# Shaping a minibinder against a LamB/YcsF family protein

The target was a LamB/YcsF family protein from Actinomycetes. Its binding site consisted of a helical surface, rich in leucine and glutamate, and the loops beside it.

Target sequence: MRIDLNADLGESWPRWESGEDVALLDVVTSANVCCGAYAGDADLMRVTCEAAVERGVAIGAQVGYPDRDNFGRLHLDMPSDELTGELLSQILLLDEIARAAGGVVAYVKPHGALYNRIVDDDVQAQAVVDALQGLATPLPLLGLPGSVSLAIAEACGIPIIREGFADRAYTSDGRLVPRSEPGAVLEDPEAVAAQAVRLMERVSSVCVHSDSPGALALAQAVRAALEAHGAELTSVIA

Starting minibinder, 73 residues: MDAREWLRLYTFAFVKAQKLLTGKLNTKSKAYKSFLERAKEYLRTGGYEGFKSKEEVEEEIEDLVSEFDEDEL

Here is the predicted structure of the unmutated complex.
Amino acid sequence: MRIDLNADLGESWPRWESGEDVALLDVVTSANVCCGAYAGDADLMRVTCEAAVERGVAIGAQVGYPDRDNFGRLHLDMPSDELTGELLSQILLLDEIARAAGGVVAYVKPHGALYNRIVDDDVQAQAVVDALQGLATPLPLLGLPGSVSLAIAEACGIPIIREGFADRAYTSDGRLVPRSEPGAVLEDPEAVAAQAVRLMERVSSVCVHSDSPGALALAQAVRAALEAHGAELTSVIA
Amino acid sequence: MDAREWLRLYTFAFVKAQKLLTGKLNTKSKAYKSFLERAKEYLRTGGYEGFKSKEEVEEEIEDLVSEFDEDEL
């Protein structure tokens, strides 16, 4: 049984400078690298990609609404063609930087409000898939199981990866509890690890958020628990 | 990466995206105007030093766009 472990990286100079992002890169199998639109910058992308390549960690384009003031967490009613163009630009920019570092962008994962919006919004989900269809080489789309975005991607021949979140609470209908609500972020390593084990039967990639309190400890606990349950941690992309 | 190298990469990514999606680059489009404003914002918020004004950034972008629009991507 193979499972991917991913985390968001390239979002914060303080986390890079403290060594926390690098420590996460020693634990994860895929890095969702911020493309500069809602956080980070080109130098942070470069050093993050270099560190990922050095460690054999797959690089994914973490694309989002270009709304730095809100960290990409507010829903935007961008026209479809503008959203498609913006997302394709984000992917191509990161890919140029990744290639200069000796790697490539291997997958795409939407961030924040965009990730959640395309669970149910056909129009914006199609705009995301259109961006991926603009690429000469198909890249997989990561998304929530049962999302409209994954259904559209699959119908259009775009590979899909079902993702689960070890450190987030779920609603009864399989959606994420909004980040602003009490209990939305799980902080107990035992609870997070147990959820990761439950998720591995339904998803191909498990995420631990890099901005969670104790994120490294949570990622380590998740990795250990998945391995103890017979999983081989490897990027489903590589 | 200095500001000029970054701007070159960012402009390349935009031109390539537009050509892949529509087959051409239209410098009068809303997409182009949004790209210009975002490029200037990235330089401001990303801490990229090396440009004296927004006008200098626009001139560099125009030169890069002309270069990349003539290239086969």

The binder's first helix lay against target Leu88, Leu92 and Leu93, while its second reached target Gly36, Pro66 and Glu86. All structures and effects on binding described here were computed, not measured in the laboratory.

Each candidate carried mutations in the binder and was compared with the working design, the best found up to that point.

## Candidate 1

Two mutations fell in the first helix: Thr11 to Val and Ala17 to Leu. Thr11 had no lasting contact with the target, whereas Ala17 rested against target Leu88 and Ser89.

The candidate ranked far lower and could not be placed reliably on the target. Leucine may have been too bulky for the space a methyl group had filled, although the valine could also have contributed.

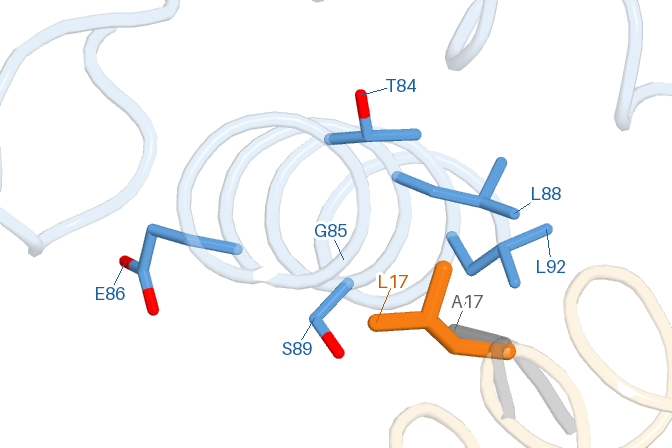
Ala17 to Leu, overlaid on the earlier pose near target Leu88 and Ser89, with the old side chain gray, the new one orange and target residues blue. Throughout, dashed lines are the polar contacts of just the one model drawn; a bond that most other predictions lack is treated as absent in the text.

## Candidate 2

The next mutations were Ala13 to Ser and Tyr42 to Arg. Ala13 had sat against target Leu92 and Leu93, and Tyr42, in the second helix, against target Gly36.

Computed binding was essentially unchanged, so the starting design stayed. Ser13 and Arg42 hydrogen-bonded to the backbone of target Leu93 and Gly36, respectively. Those gains were perhaps offset by Arg42 approaching the similarly charged target Arg68, and by lost packing at binder positions 10 and 13.

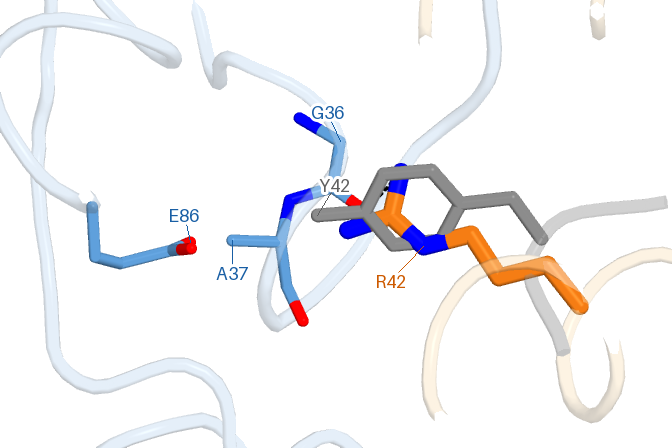
Tyr42 to Arg beside target Gly36, Ala37 and Glu86.

## Candidate 3

This candidate combined Trp6 to Phe with Glu60 to Ala. Trp6, in the first helix, had leaned on target Ala42; Glu60, in the third, made no regular target contact.

It ranked higher and became the working design. Phe6 kept the contact with target Ala42, and Ala60 stayed out of the interface. A smaller ring may have fitted more easily, or alanine may have steadied its helix, but the contacts did not distinguish these explanations.

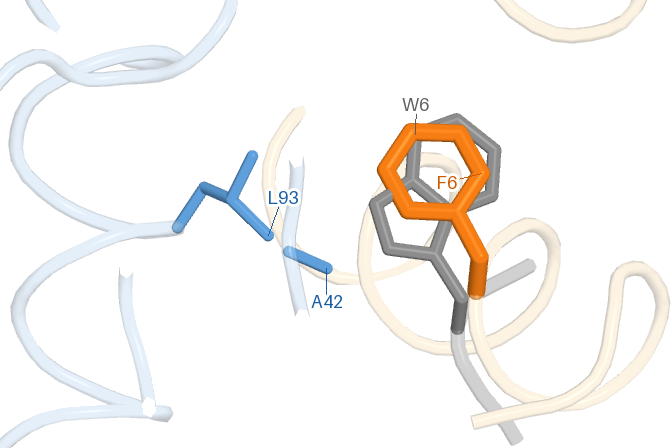
Trp6 to Phe near target Ala42 and Leu93.

## Candidate 4

Leu9 to Gln and Phe14 to Tyr both added polarity to the first helix. Leu9 had grazed target Leu93 and Ile97, and Phe14 had brushed target Ser89.

Computed binding went down sharply. The new residues kept those faint contacts, but binder Phe12 lost its packing with target Glu96, as did binder Leu20 with target Leu88. Polar groups at a largely nonpolar surface may have unsettled the whole helix.

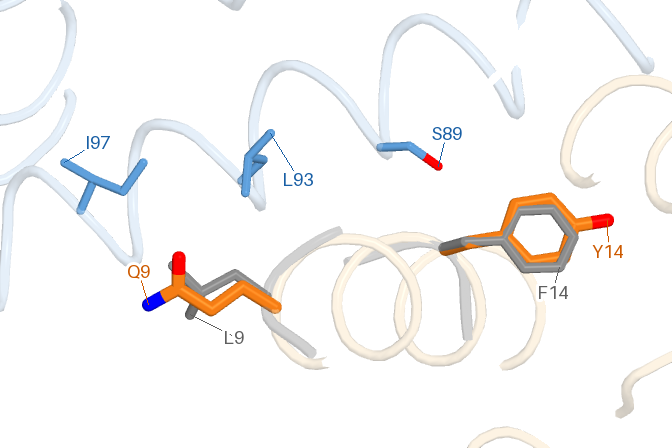
Leu9 to Gln and Phe14 to Tyr with target Ser89, Leu93 and Ile97.

## Candidate 5

Here the mutations were Leu9 to Trp and Leu21 to Met. Leu9 had lightly touched target Leu93 and Ile97, while Leu21, farther along the helix, lay against target Thr84 and Leu88.

The pair was predicted to be severely damaging, and no dependable binding arrangement emerged. Both replacements were hydrophobic, which suggested that shape mattered as well as nonpolar character.

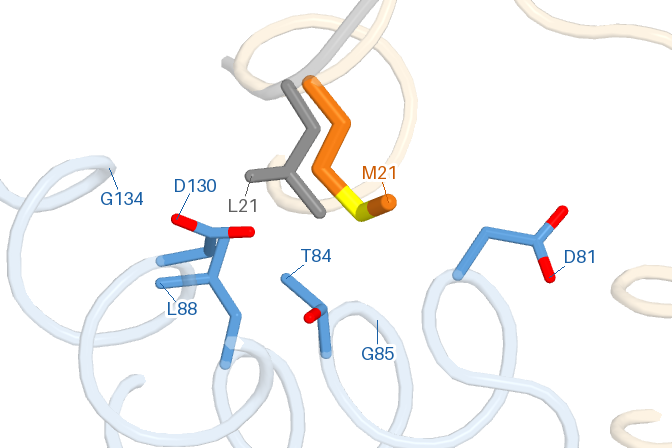
Leu21 to Met near target Thr84, Gly85 and Leu88.

## Candidate 6

Leu20 to Arg was paired with Tyr42 to Arg. Leu20 had covered target Leu88. Tyr42 had contacted target Gly36 and Asp41 and hydrogen-bonded to the backbone of target Ala42.

This candidate ranked lower. Arg42 bonded to the backbone of target Cys35 and lay against Gly36 and Ala37, and binder Lys16 gained a salt bridge to target Glu96. Arg20, however, only skimmed target Leu88 and its neighbors. Since Arg42 had been tolerated in candidate 2, the lost leucine packing seemed the likelier cause.

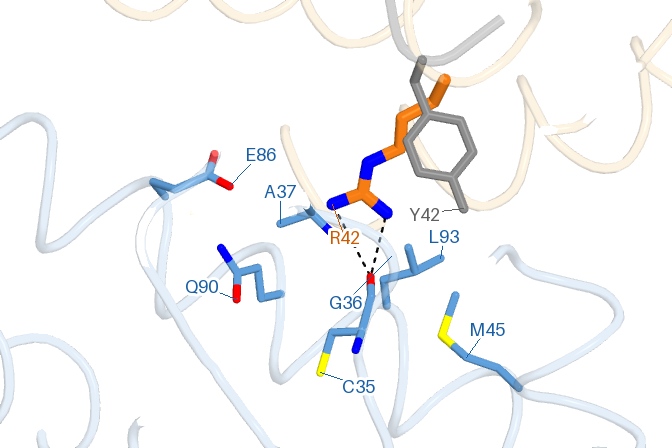
Tyr42 to Arg beside target Cys35, Gly36 and Ala37.

## Candidate 7

Ala13 to Val came with Glu62 to Lys. Ala13 had faced target Leu92 and Leu93, whereas Glu62, in the third helix, had no persistent partner on the target.

Computed binding went up, and both mutations entered the working design. Val13 met the same leucines, although binder Ala17 lost contact with target Ser89. Valine's extra methyl groups plausibly filled the nonpolar patch better. Lys62 remained outside the interface, but its charge reversal could also have helped.

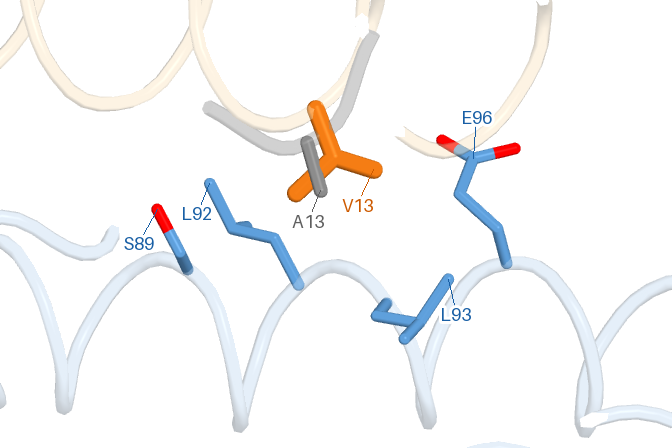
Ala13 to Val with target Ser89, Leu92, Leu93 and Glu96.

## Candidate 8

Leu9 to Ile and Phe12 to Ile altered neighboring turns of the first helix. In the working design, Leu9 now nestled against target Leu93, Glu96 and Ile97, while Phe12 just reached Glu96.

The result ranked much lower. Ile9 retained only target Glu96, and Ile12 had no consistent contact. New interactions at binder positions 6, 41 and 42 did not compensate. Isoleucine branches close to the backbone, which may have spoiled both the fit and the helix.

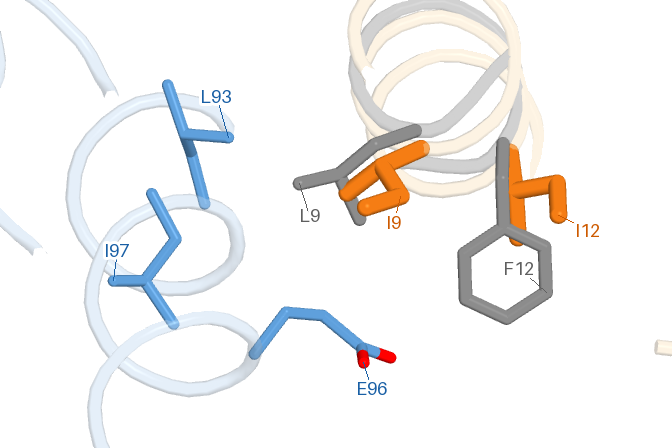
Leu9 to Ile and Phe12 to Ile near target Leu93, Glu96 and Ile97.

## Candidate 9

The mutations were Lys16 to Asp and Tyr42 to Arg. Lys16 had lain across target Leu92. Tyr42 had rested on target Gly36 and hydrogen-bonded to the backbone of Gly36 and Ala37.

Computed binding fell steeply, leaving the binder's position uncertain. Aspartate is short and suits helices poorly, but without reliable contacts the loss could not be assigned to either mutation.

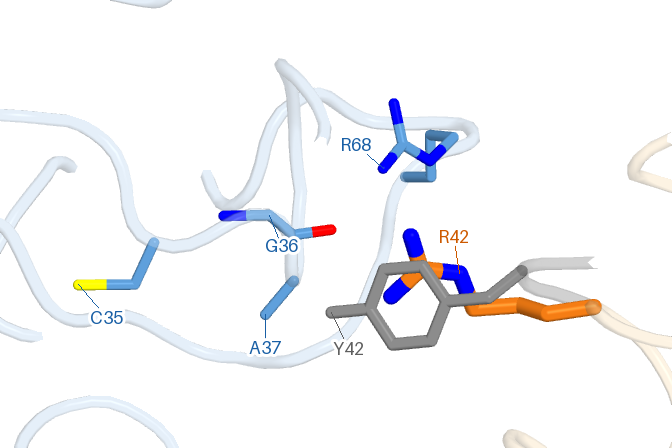
Tyr42 to Arg, overlaid on the earlier pose near target Cys35, Gly36, Ala37 and Arg68.

## Candidate 10

Met1 to Val was tested with Leu20 to Pro. The terminal Met1 had touched target Ala42 and formed a backbone hydrogen bond to target Asp43, while Leu20 had contacted target Leu88.

These mutations were predicted to be strongly damaging. Val1 kept only the hydrogen bond. Pro20 met target Gly134 instead of Leu88, which binder Leu21 also released. Proline lacks the amide hydrogen needed for helical bonding and probably distorted this stretch.

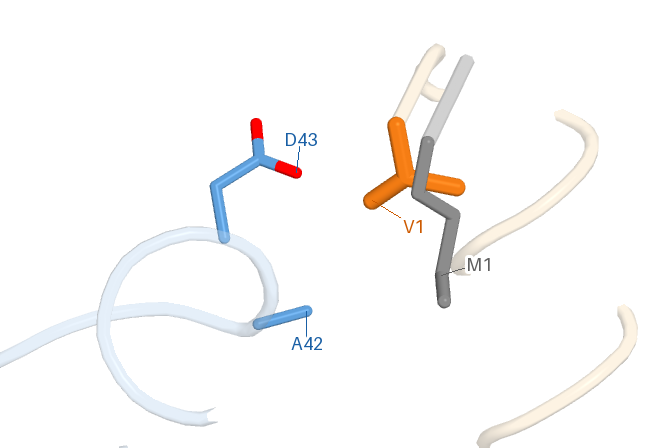
Met1 to Val beside target Ala42 and Asp43.

## Candidate 11

This candidate carried Leu9 to Glu and Glu41 to Asn. Leu9 had fitted against target Leu93, Glu96 and Ile97; Glu41, in the second helix, had only grazed target Arg68.

It ranked far lower, with no trustworthy placement on the target. A carboxylate at position 9 would have faced nonpolar side chains and the like charge of target Glu96, making it the more probable cause.

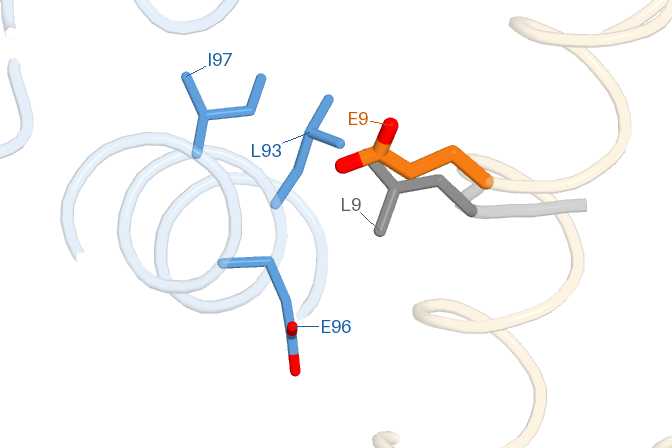
Leu9 to Glu near target Leu93, Glu96 and Ile97.

## Candidate 12

Ala17 to Leu was combined with Leu21 to Lys. Both original residues had touched target Leu88, and Leu21 had also reached target Thr84.

Computed binding dropped substantially. Leu17 contacted target Leu88 and Leu92, but Lys21 found no stable partner and binder Lys16 lost Leu92. The larger residue at 17 may have displaced its neighbors, while lysine gave up the nonpolar packing at 21.

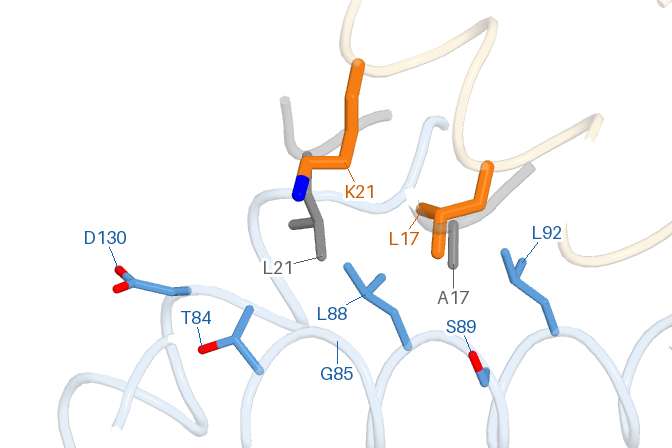
Ala17 to Leu and Leu21 to Lys with target Thr84, Leu88 and Leu92.

## Candidate 13

The mutations Val15 to Ile and Glu41 to Asp came next. Val15, in the first helix, had no sustained target contact, and Glu41 had brushed target Arg68.

Both were predicted to be tolerated, with a nearly unchanged rank, and neither was carried forward. Neither new residue engaged the target, suggesting that the faint contact with Arg68 had contributed little.

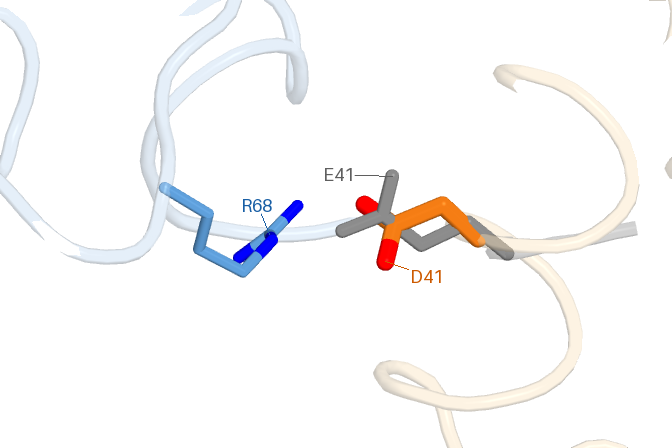
Glu41 to Asp near target Arg68.

## Candidate 14

Leu9 to Trp was now paired with Glu41 to Lys. Leu9 had spanned target Leu93, Glu96 and Ile97, while Glu41 had lain just within reach of target Arg68.

The candidate ranked much lower. Trp9 kept only target Ile97. Lys41 formed a salt bridge with target Asp69, and at target Glu82 a hydrogen bond from binder Ser34 replaced a salt bridge from binder Lys30. The new polar contacts apparently could not make up for the bulky ring's poorer fit.

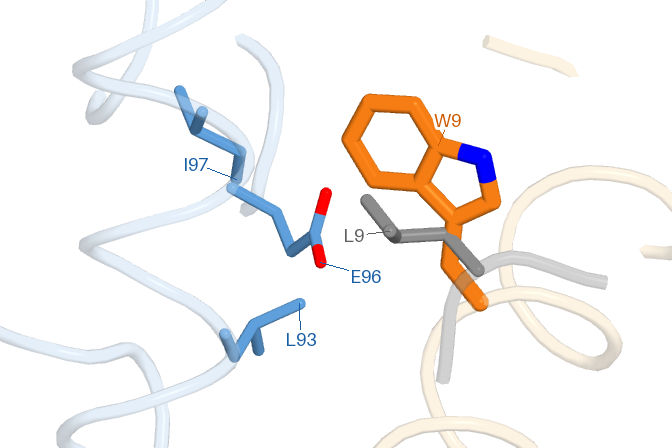
Leu9 to Trp beside target Leu93, Glu96 and Ile97.

## Candidate 15

Lys16 to Asp accompanied Arg38 to Val. Lys16 had contacted target Leu92. Arg38, in the second helix, had lain against target Pro66 and Glu86, forming a salt bridge with the latter.

Computed binding held roughly level, and the working design was retained. Asp16 still touched target Leu92, and Val38 kept Pro66. The salt bridges from binder positions 38 and 30 disappeared, perhaps balanced by binder Tyr10 hydrogen-bonding to target Glu86 and binder Ser34 meeting target Glu82. Asp16 alone was therefore an unlikely explanation for candidate 9.

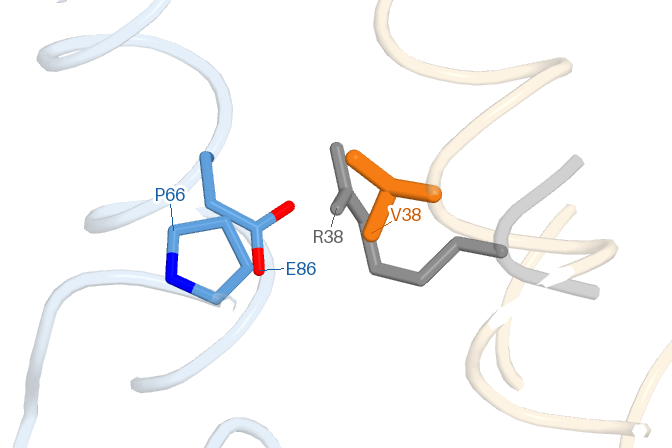
Arg38 to Val with target Pro66 and Glu86.

## Candidate 16

Arg4 to Tyr was combined with Tyr42 to Arg. Arg4, early in the first helix, had no regular target contact. Tyr42 had lain on target Gly36, bonding to the backbone of Gly36 and Ala37.

The combination was predicted to be advantageous and became the working design. Arg42 hydrogen-bonded to the backbone of target Cys35 and Gly36 and rested against Gly36 and Ala37, while binder Thr45 gained a hydrogen bond to target Arg68. Arginine's guanidinium group suits exposed backbone carbonyls, but its mixed history implied that any benefit depended on context. Tyr4 stayed clear of the target and may have helped indirectly.

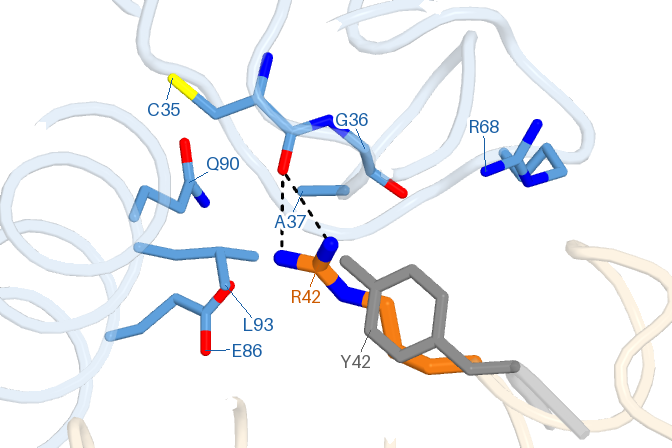
Tyr42 to Arg near target Cys35, Gly36, Ala37 and Arg68.

## Candidate 17

Phe6 to Glu was tested with Val13 to Leu. Phe6 had leaned on target Ala42, and Val13 on target Leu92 and Leu93.

Computed binding went down markedly. Glu6 merely skimmed target Asp41 and Ala42. Leu13 kept both leucines, but binder Leu9 lost target Glu96 and Ile97, and binder Arg42 lost its bond to target Cys35. Binder Glu41 and Arg42 also approached like charges at target Asp69 and Arg68, respectively. Losing the ring, crowding position 13, or both may have shifted the binder.

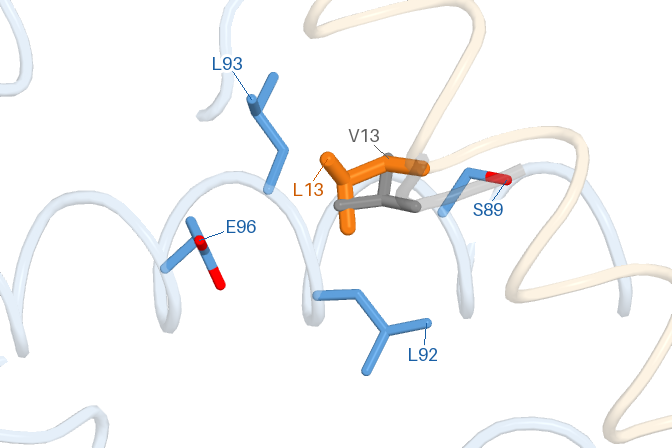
Val13 to Leu with target Ser89, Leu92, Leu93 and Glu96.

## What the predictions favored

Candidate 16 was the best design overall. It ranked far higher than the start and had a confidently modelled interface. It carried Arg4 to Tyr, Trp6 to Phe, Ala13 to Val, Tyr42 to Arg, Glu60 to Ala and Glu62 to Lys.

Final sequence: MDAYEFLRLYTFVFVKAQKLLTGKLNTKSKAYKSFLERAKERLRTGGYEGFKSKEEVEEAIKDLVSEFDEDEL

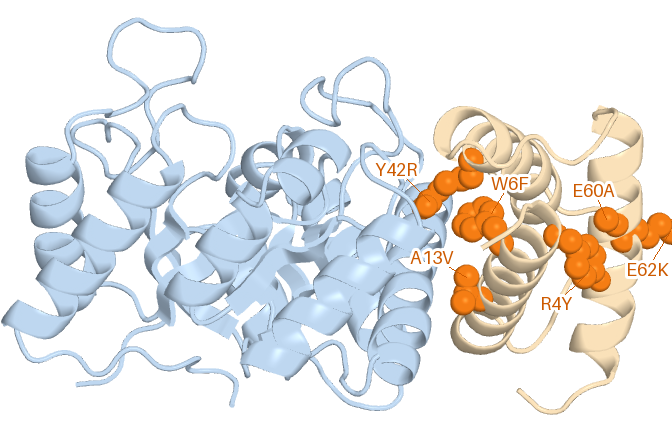
The final complex, with the target pale blue, the binder pale orange and side chains that differ from the start as orange spheres.

Because mutations came in pairs, preferences at single positions remained inferences. Above all, the predictions favored closely fitted nonpolar side chains along the binder's first helix: Leu9 against target Leu93, Glu96 and Ile97, a compact Val13 against target Leu92 and Leu93, and a small Ala17 with Leu21 against target Leu88. Aromatic Phe6, Tyr10 and Phe12 completed this face. Leucine was also preferred at 20, although it made no firm contact in the final model.

From the second helix, the predictions favored polar partners for the target's loops: Arg42, in a suitable context, for the backbone of target Cys35 and Gly36, and Thr45 for target Arg68. Binder Arg38 paired with target Glu82 and Glu86 but appeared replaceable.

The changes to avoid were any of the tested replacements of Leu9, extra bulk at 17, proline within the first helix, and charged residues at 6, 20 or 21. In these models, new salt bridges did not make up for lost nonpolar packing.